Client: The target is a tail assembly chaperone, with this sequence: MSLFDQFETNAEKEAEGVEVQYAPNKDGTVPTFILSRMGKANKKYSKALDKASKPYARQLQLGTLAEETAENLFMGVFVKTVLKGWKNVRGRDGKDLPFTPENAMLVLKALPDLYDDLQDKARSAALFREEANEADAGKLTEVLAYLFDLAPVQNNVAKQMLRAGVELPETFANAPELRPGLQLYIEAFFELDSERTHNETLNPIPSSKIREYARDYELDEEQSEDLLYFIRILDGEHLKRLGKRLKDKMKHGPNTKRPSKPPRQSRR

The starting binder is: SLGLDIIIIVMLIITLRKKLEKGGPPSRKAIELNDELIELYREHREKLSPEEKEEIRETSRKVNIQLPEGMRERRRRARR

Consultant: All structures and binding outcomes here are computed predictions, not measurements.

Client: For the first trial, is I7T good or bad for binding?

Consultant: Good, by prediction, and it becomes the running best. Ile7, in the binder's first helix, rests against target Leu49, Ser53, Leu60 and Phe74. Threonine keeps those neighbours as the pose shifts, and adds a hydrogen bond to Ser53. Its methyl and hydroxyl groups probably suit a greasy patch with a polar spot.

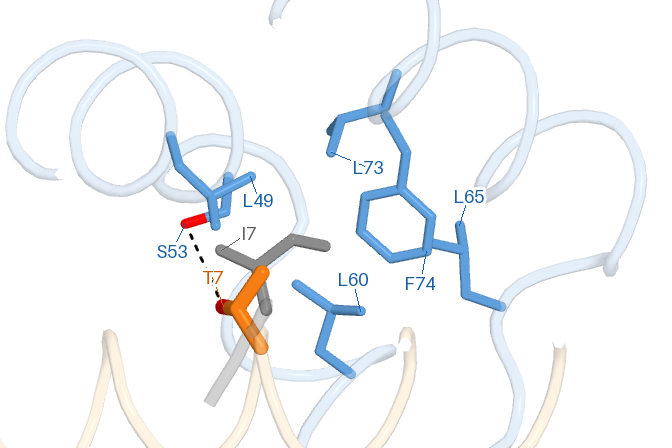
I7T beside target Leu49, Ser53, Leu60 and Phe74, with the old side chain gray, the new one orange and target residues blue. Each close-up shows one of several predicted models, with close polar atoms joined by dashes; the text goes by what most predictions agree on, which may be fewer bonds.

Client: Does D35E favour or disfavour binding?

Consultant: It is predicted to do neither, so Asp35 stays. This second-helix aspartate forms a salt bridge with target Arg179 and a hydrogen bond to the backbone of target Gly181. The longer glutamate finds no lasting partner in a shifted pose, which suggests those links are dispensable.

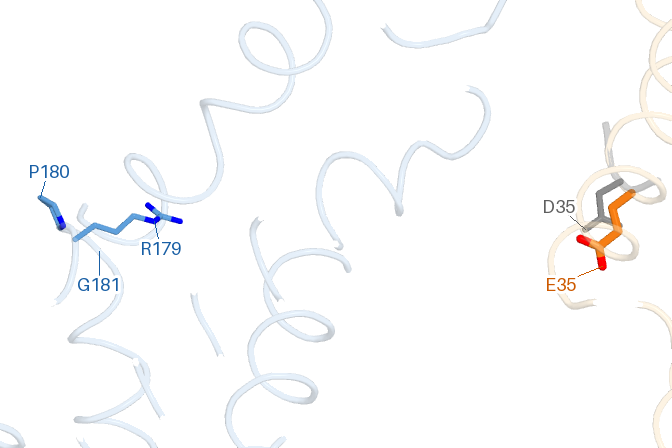
D35E with target Arg179, Pro180 and Gly181.

Client: Can you tell me whether S1Y+T7L improves or worsens binding?

Consultant: It worsens predicted binding, and neither mutation is kept. Binder Ser1 has no stable contact beforehand, while Thr7 has its hydrogen bond to target Ser53. The variant cannot be placed reliably, so its contacts are unknown. Leucine's lack of a hydroxyl is a plausible cause, but the tyrosine may contribute.

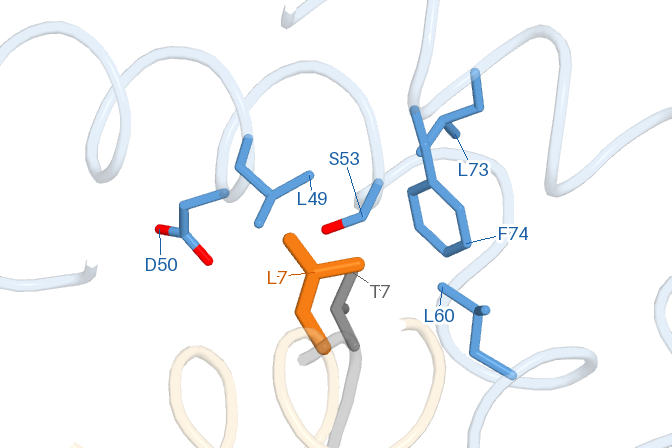
T7L laid onto the earlier pose, near target Leu49, Ser53, Leu60 and Phe74.

Client: What is the net effect of putting R45Y into the running best?

Consultant: A large loss in predicted binding, so Arg45 stays. This arginine in the binder's second helix has no persistent target partner, and the tyrosine variant has no dependable pose. A flexible, charged side chain gives way to an aromatic ring, but the contacts do not explain the loss.

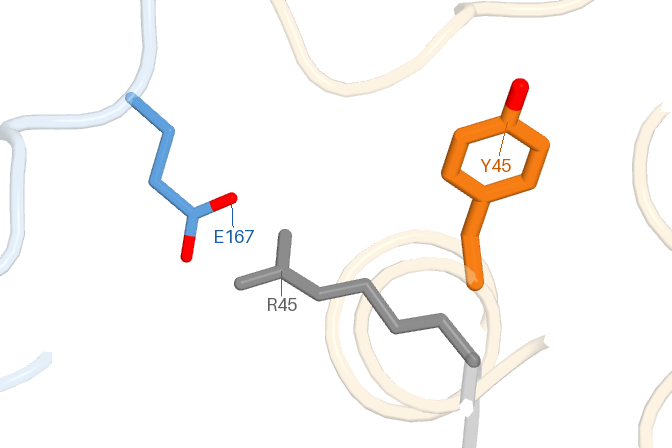
R45Y laid onto the earlier pose, with target Glu167.

Client: Judge the R17N variant: does binding drop?

Consultant: Yes, predicted binding drops, and the mutation is set aside. In the running best, Arg17 on the first helix forms a salt bridge with target Glu67. Asparagine is shorter and uncharged, so losing that pairing is a likely reason, though the variant's placement is too uncertain to show it.

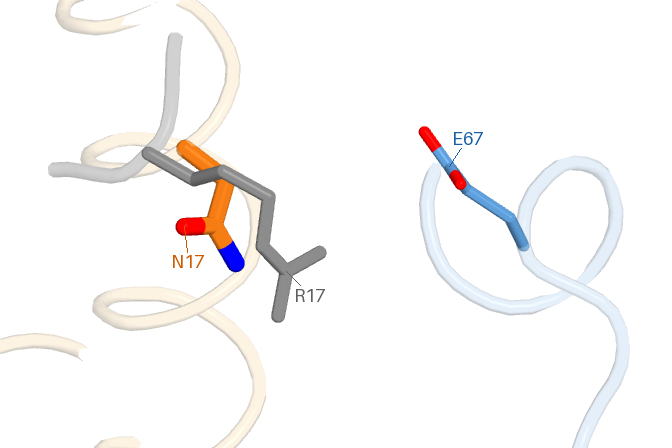
R17N with target Glu67.

Client: Should E51K go into the affinity-maturation round?

Consultant: Yes; it seems to boost predicted binding, and it joins I7T in the running best. Glu51, in the binder's third helix, only grazes target Leu62, and lysine only grazes target Gly63. The pose moves, however, and binder Lys19 gains a salt bridge with target Asp116. The benefit may therefore be indirect.

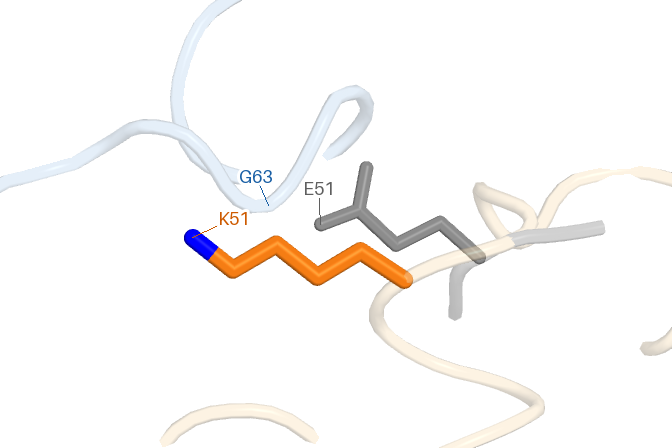
E51K near target Gly63, with the old binder laid onto the new pose.

Client: Good or bad for binding: M11E+K19Y?

Consultant: Bad, by a large predicted margin, so both are left out. On the binder's first helix, Met11 nestles against target Met38 and Phe74. Glutamate keeps Phe74, loses Met38 and pairs with target Arg123. Binder Lys19 bridges to target Asp116 and Asp120, whereas tyrosine holds neither, although binder Lys18 picks up Asp116 in the altered pose. A charge beside nonpolar residues could be costly, as could the lost lysine bridges; this trial cannot separate them.

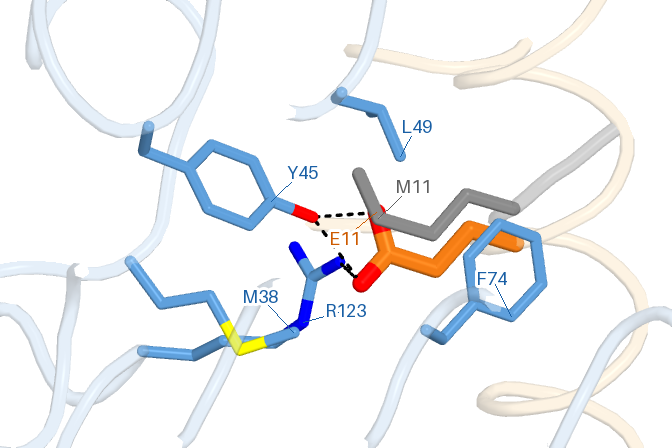
M11E near target Met38, Phe74 and Arg123, with the old binder laid onto the new pose.

Client: Comment on whether G3L+K29Q favours or disfavours binding.

Consultant: It favours binding in the model, and both mutations enter the running best. Gly3, in the binder's first helix, merely brushes target Asp50, while leucine lies against target Ser53, Lys54, Ala57 and Leu60. On the second helix, Gln29 retains lysine's contact with target Asp120 and adds a hydrogen bond to target Ser124. As the pose adjusts, binder Thr7 loses target Leu60, and binder Lys18 replaces Lys19 as the partner of target Asp116. Leucine covers more surface and generally steadies a helix better than glycine, but neither mutation can be credited alone.

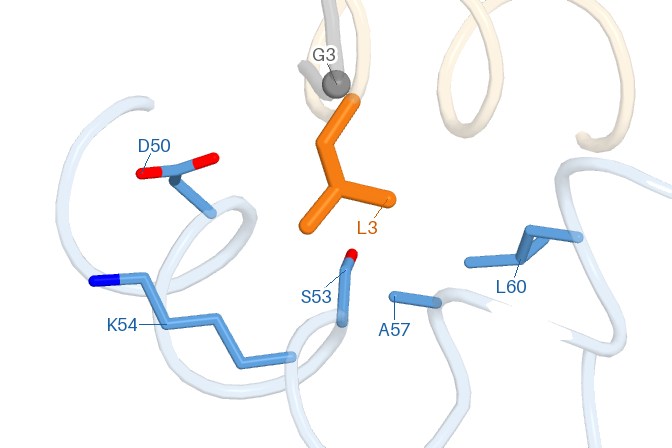
G3L with target Asp50, Ser53, Lys54, Ala57 and Leu60.

Client: Does M11N improve or worsen binding?

Consultant: Neither; the prediction looks neutral, and Met11 stays. Asparagine gives up methionine's contact with target Met38, keeps target Phe74 and hydrogen-bonds to target Arg123, perhaps an even trade. Binder position 11 apparently does not require a hydrophobic side chain.

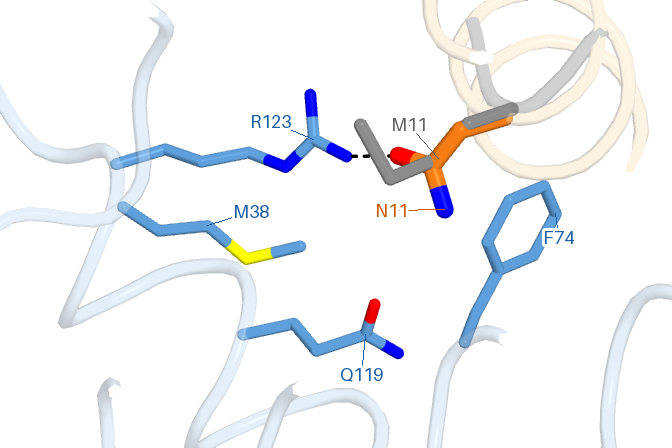
M11N near target Met38, Phe74 and Arg123, with the old binder laid onto the new pose.

Client: What is the net effect when the running best takes T7F?

Consultant: A net loss in computed binding, so Thr7 remains. Phenylalanine still touches target Leu49, Ser53 and Phe74, and also reaches Leu60, Ala70 and Leu73. But the hydrogen bond to Ser53 disappears, binder Ile6 loses target Gln61, and binder Val10 loses target Leu60 and Phe74. The bulky ring seems to gain its contacts at its neighbours' expense.

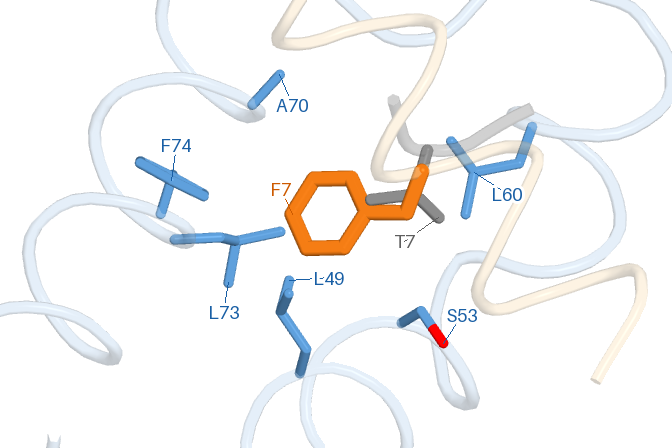
T7F with target Leu49, Ser53, Leu60, Ala70, Leu73 and Phe74.

Client: Judge L2I: does binding drop?

Consultant: No, it holds steady in the prediction, and Leu2 stays. Neither leucine nor its isomer engages the target consistently from this spot at the start of the binder's first helix, which fits the lack of change.

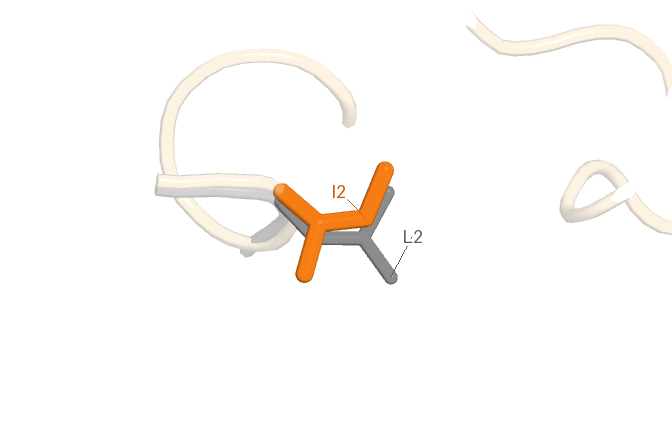
L2I, with the old binder laid onto the new pose and no target residue close enough to draw.

Client: Should K51L be taken forward?

Consultant: It is optional; modelled binding seems unaffected, and the running best keeps Lys51. That lysine by now hydrogen-bonds to the backbone of target Gly63, while leucine just skims target Leu62, Gly63 and Thr64. Since leucine does about as well, the earlier gain at this position may owe more to removing glutamate than to adding a positive charge.

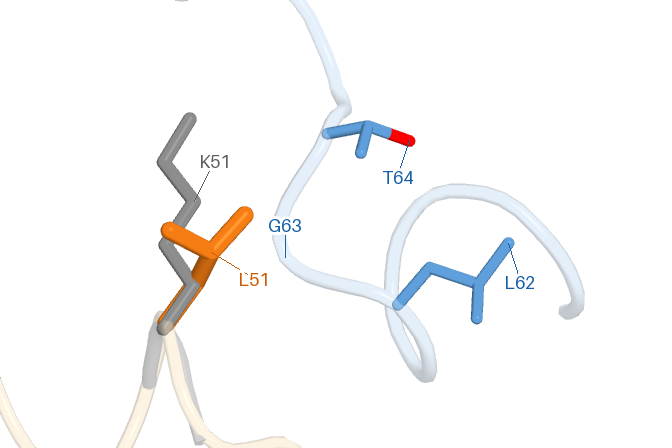
K51L near target Leu62, Gly63 and Thr64, with the old binder laid onto the new pose.

Client: Is P25K good or bad for binding?

Consultant: Neither good nor bad, as computed, so Pro25 stays. It sits in a binder loop, and although the pose changes, neither proline nor lysine makes a lasting contact with the target.

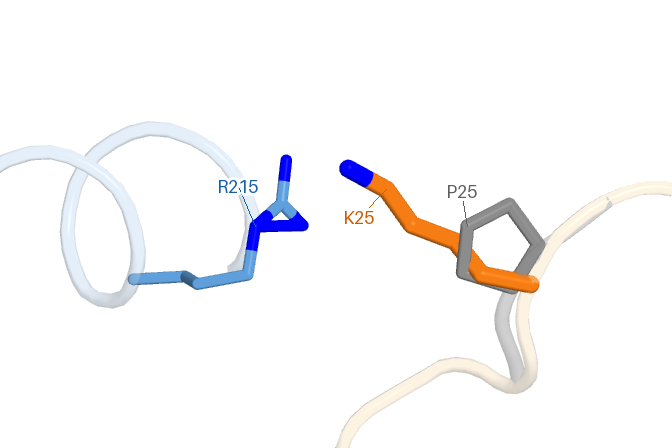
P25K near target Arg215, with the old binder laid onto the new pose.

Client: Does E52I favour or disfavour binding?

Consultant: It is predicted to favour binding, and it is kept. Glu52, in the binder's third helix, leans on target Gly63. Isoleucine holds that contact and extends to target Gln61, whose backbone gains a hydrogen bond from binder Ser49. Elsewhere, binder Val10 loses target Phe74. A nonpolar side chain probably settles against this uncharged stretch more easily than a carboxylate, which is costly to pull out of water.

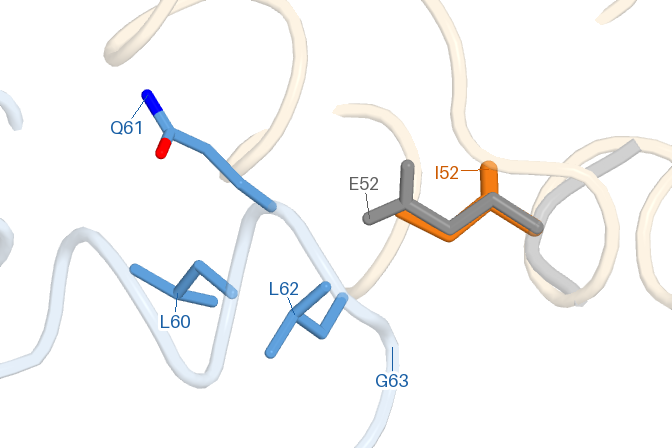
E52I near target Leu60, Gln61, Leu62 and Gly63, with the old binder laid onto the new pose.

Client: Which design is best overall?

Consultant: The one carrying G3L+I7T+K29Q+E51K+E52I. Its predicted binding is far better than the starting binder's, and its interface is modelled with confidence. Its sequence is: SLLLDITIIVMLIITLRKKLEKGGPPSRQAIELNDELIELYREHREKLSPKIKEEIRETSRKVNIQLPEGMRERRRRARR

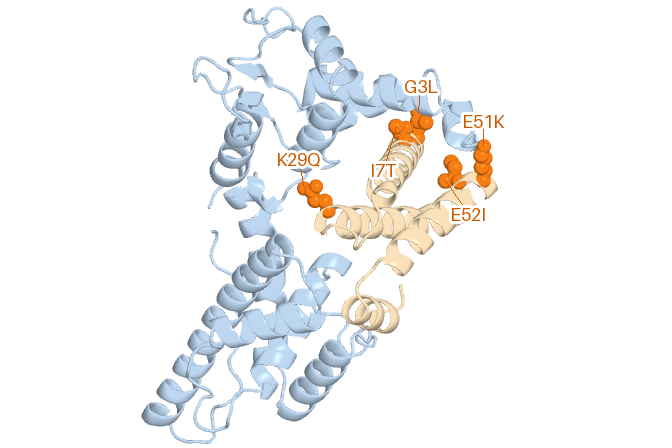
The final complex, with the target pale blue, the binder pale orange and side chains that differ from the start as orange spheres.

Client: So what does this target want from a binder?

Consultant: The predictions favour a first helix that lays Leu3, Leu4, Ile6, Val10 and Met11 over the target surface around Met38, Leu49, Leu60 and Phe74, with asparagine tolerated at binder position 11. Position 7 does best with threonine, small and able to hydrogen-bond to target Ser53. Charged residues border that core: binder Asp5 pairs with target Lys40, and binder Lys18 and Lys19 with target Glu71, Asp116 and Asp120. Further out, binder Arg28 pairs with target Asp226, and binder Arg74 with target Glu187 and Glu191, though no trial tests those arginines.

On the binder, Leu3 and Gln29 are favoured as a pair, along with lysine or leucine at 51 and isoleucine at 52. The predictions argue against glutamate at 51 or 52, larger hydrophobic residues at 7, and Glu11 combined with Tyr19. They also favour keeping Arg17 and Arg45, although neither shows a steady contact in the final complex.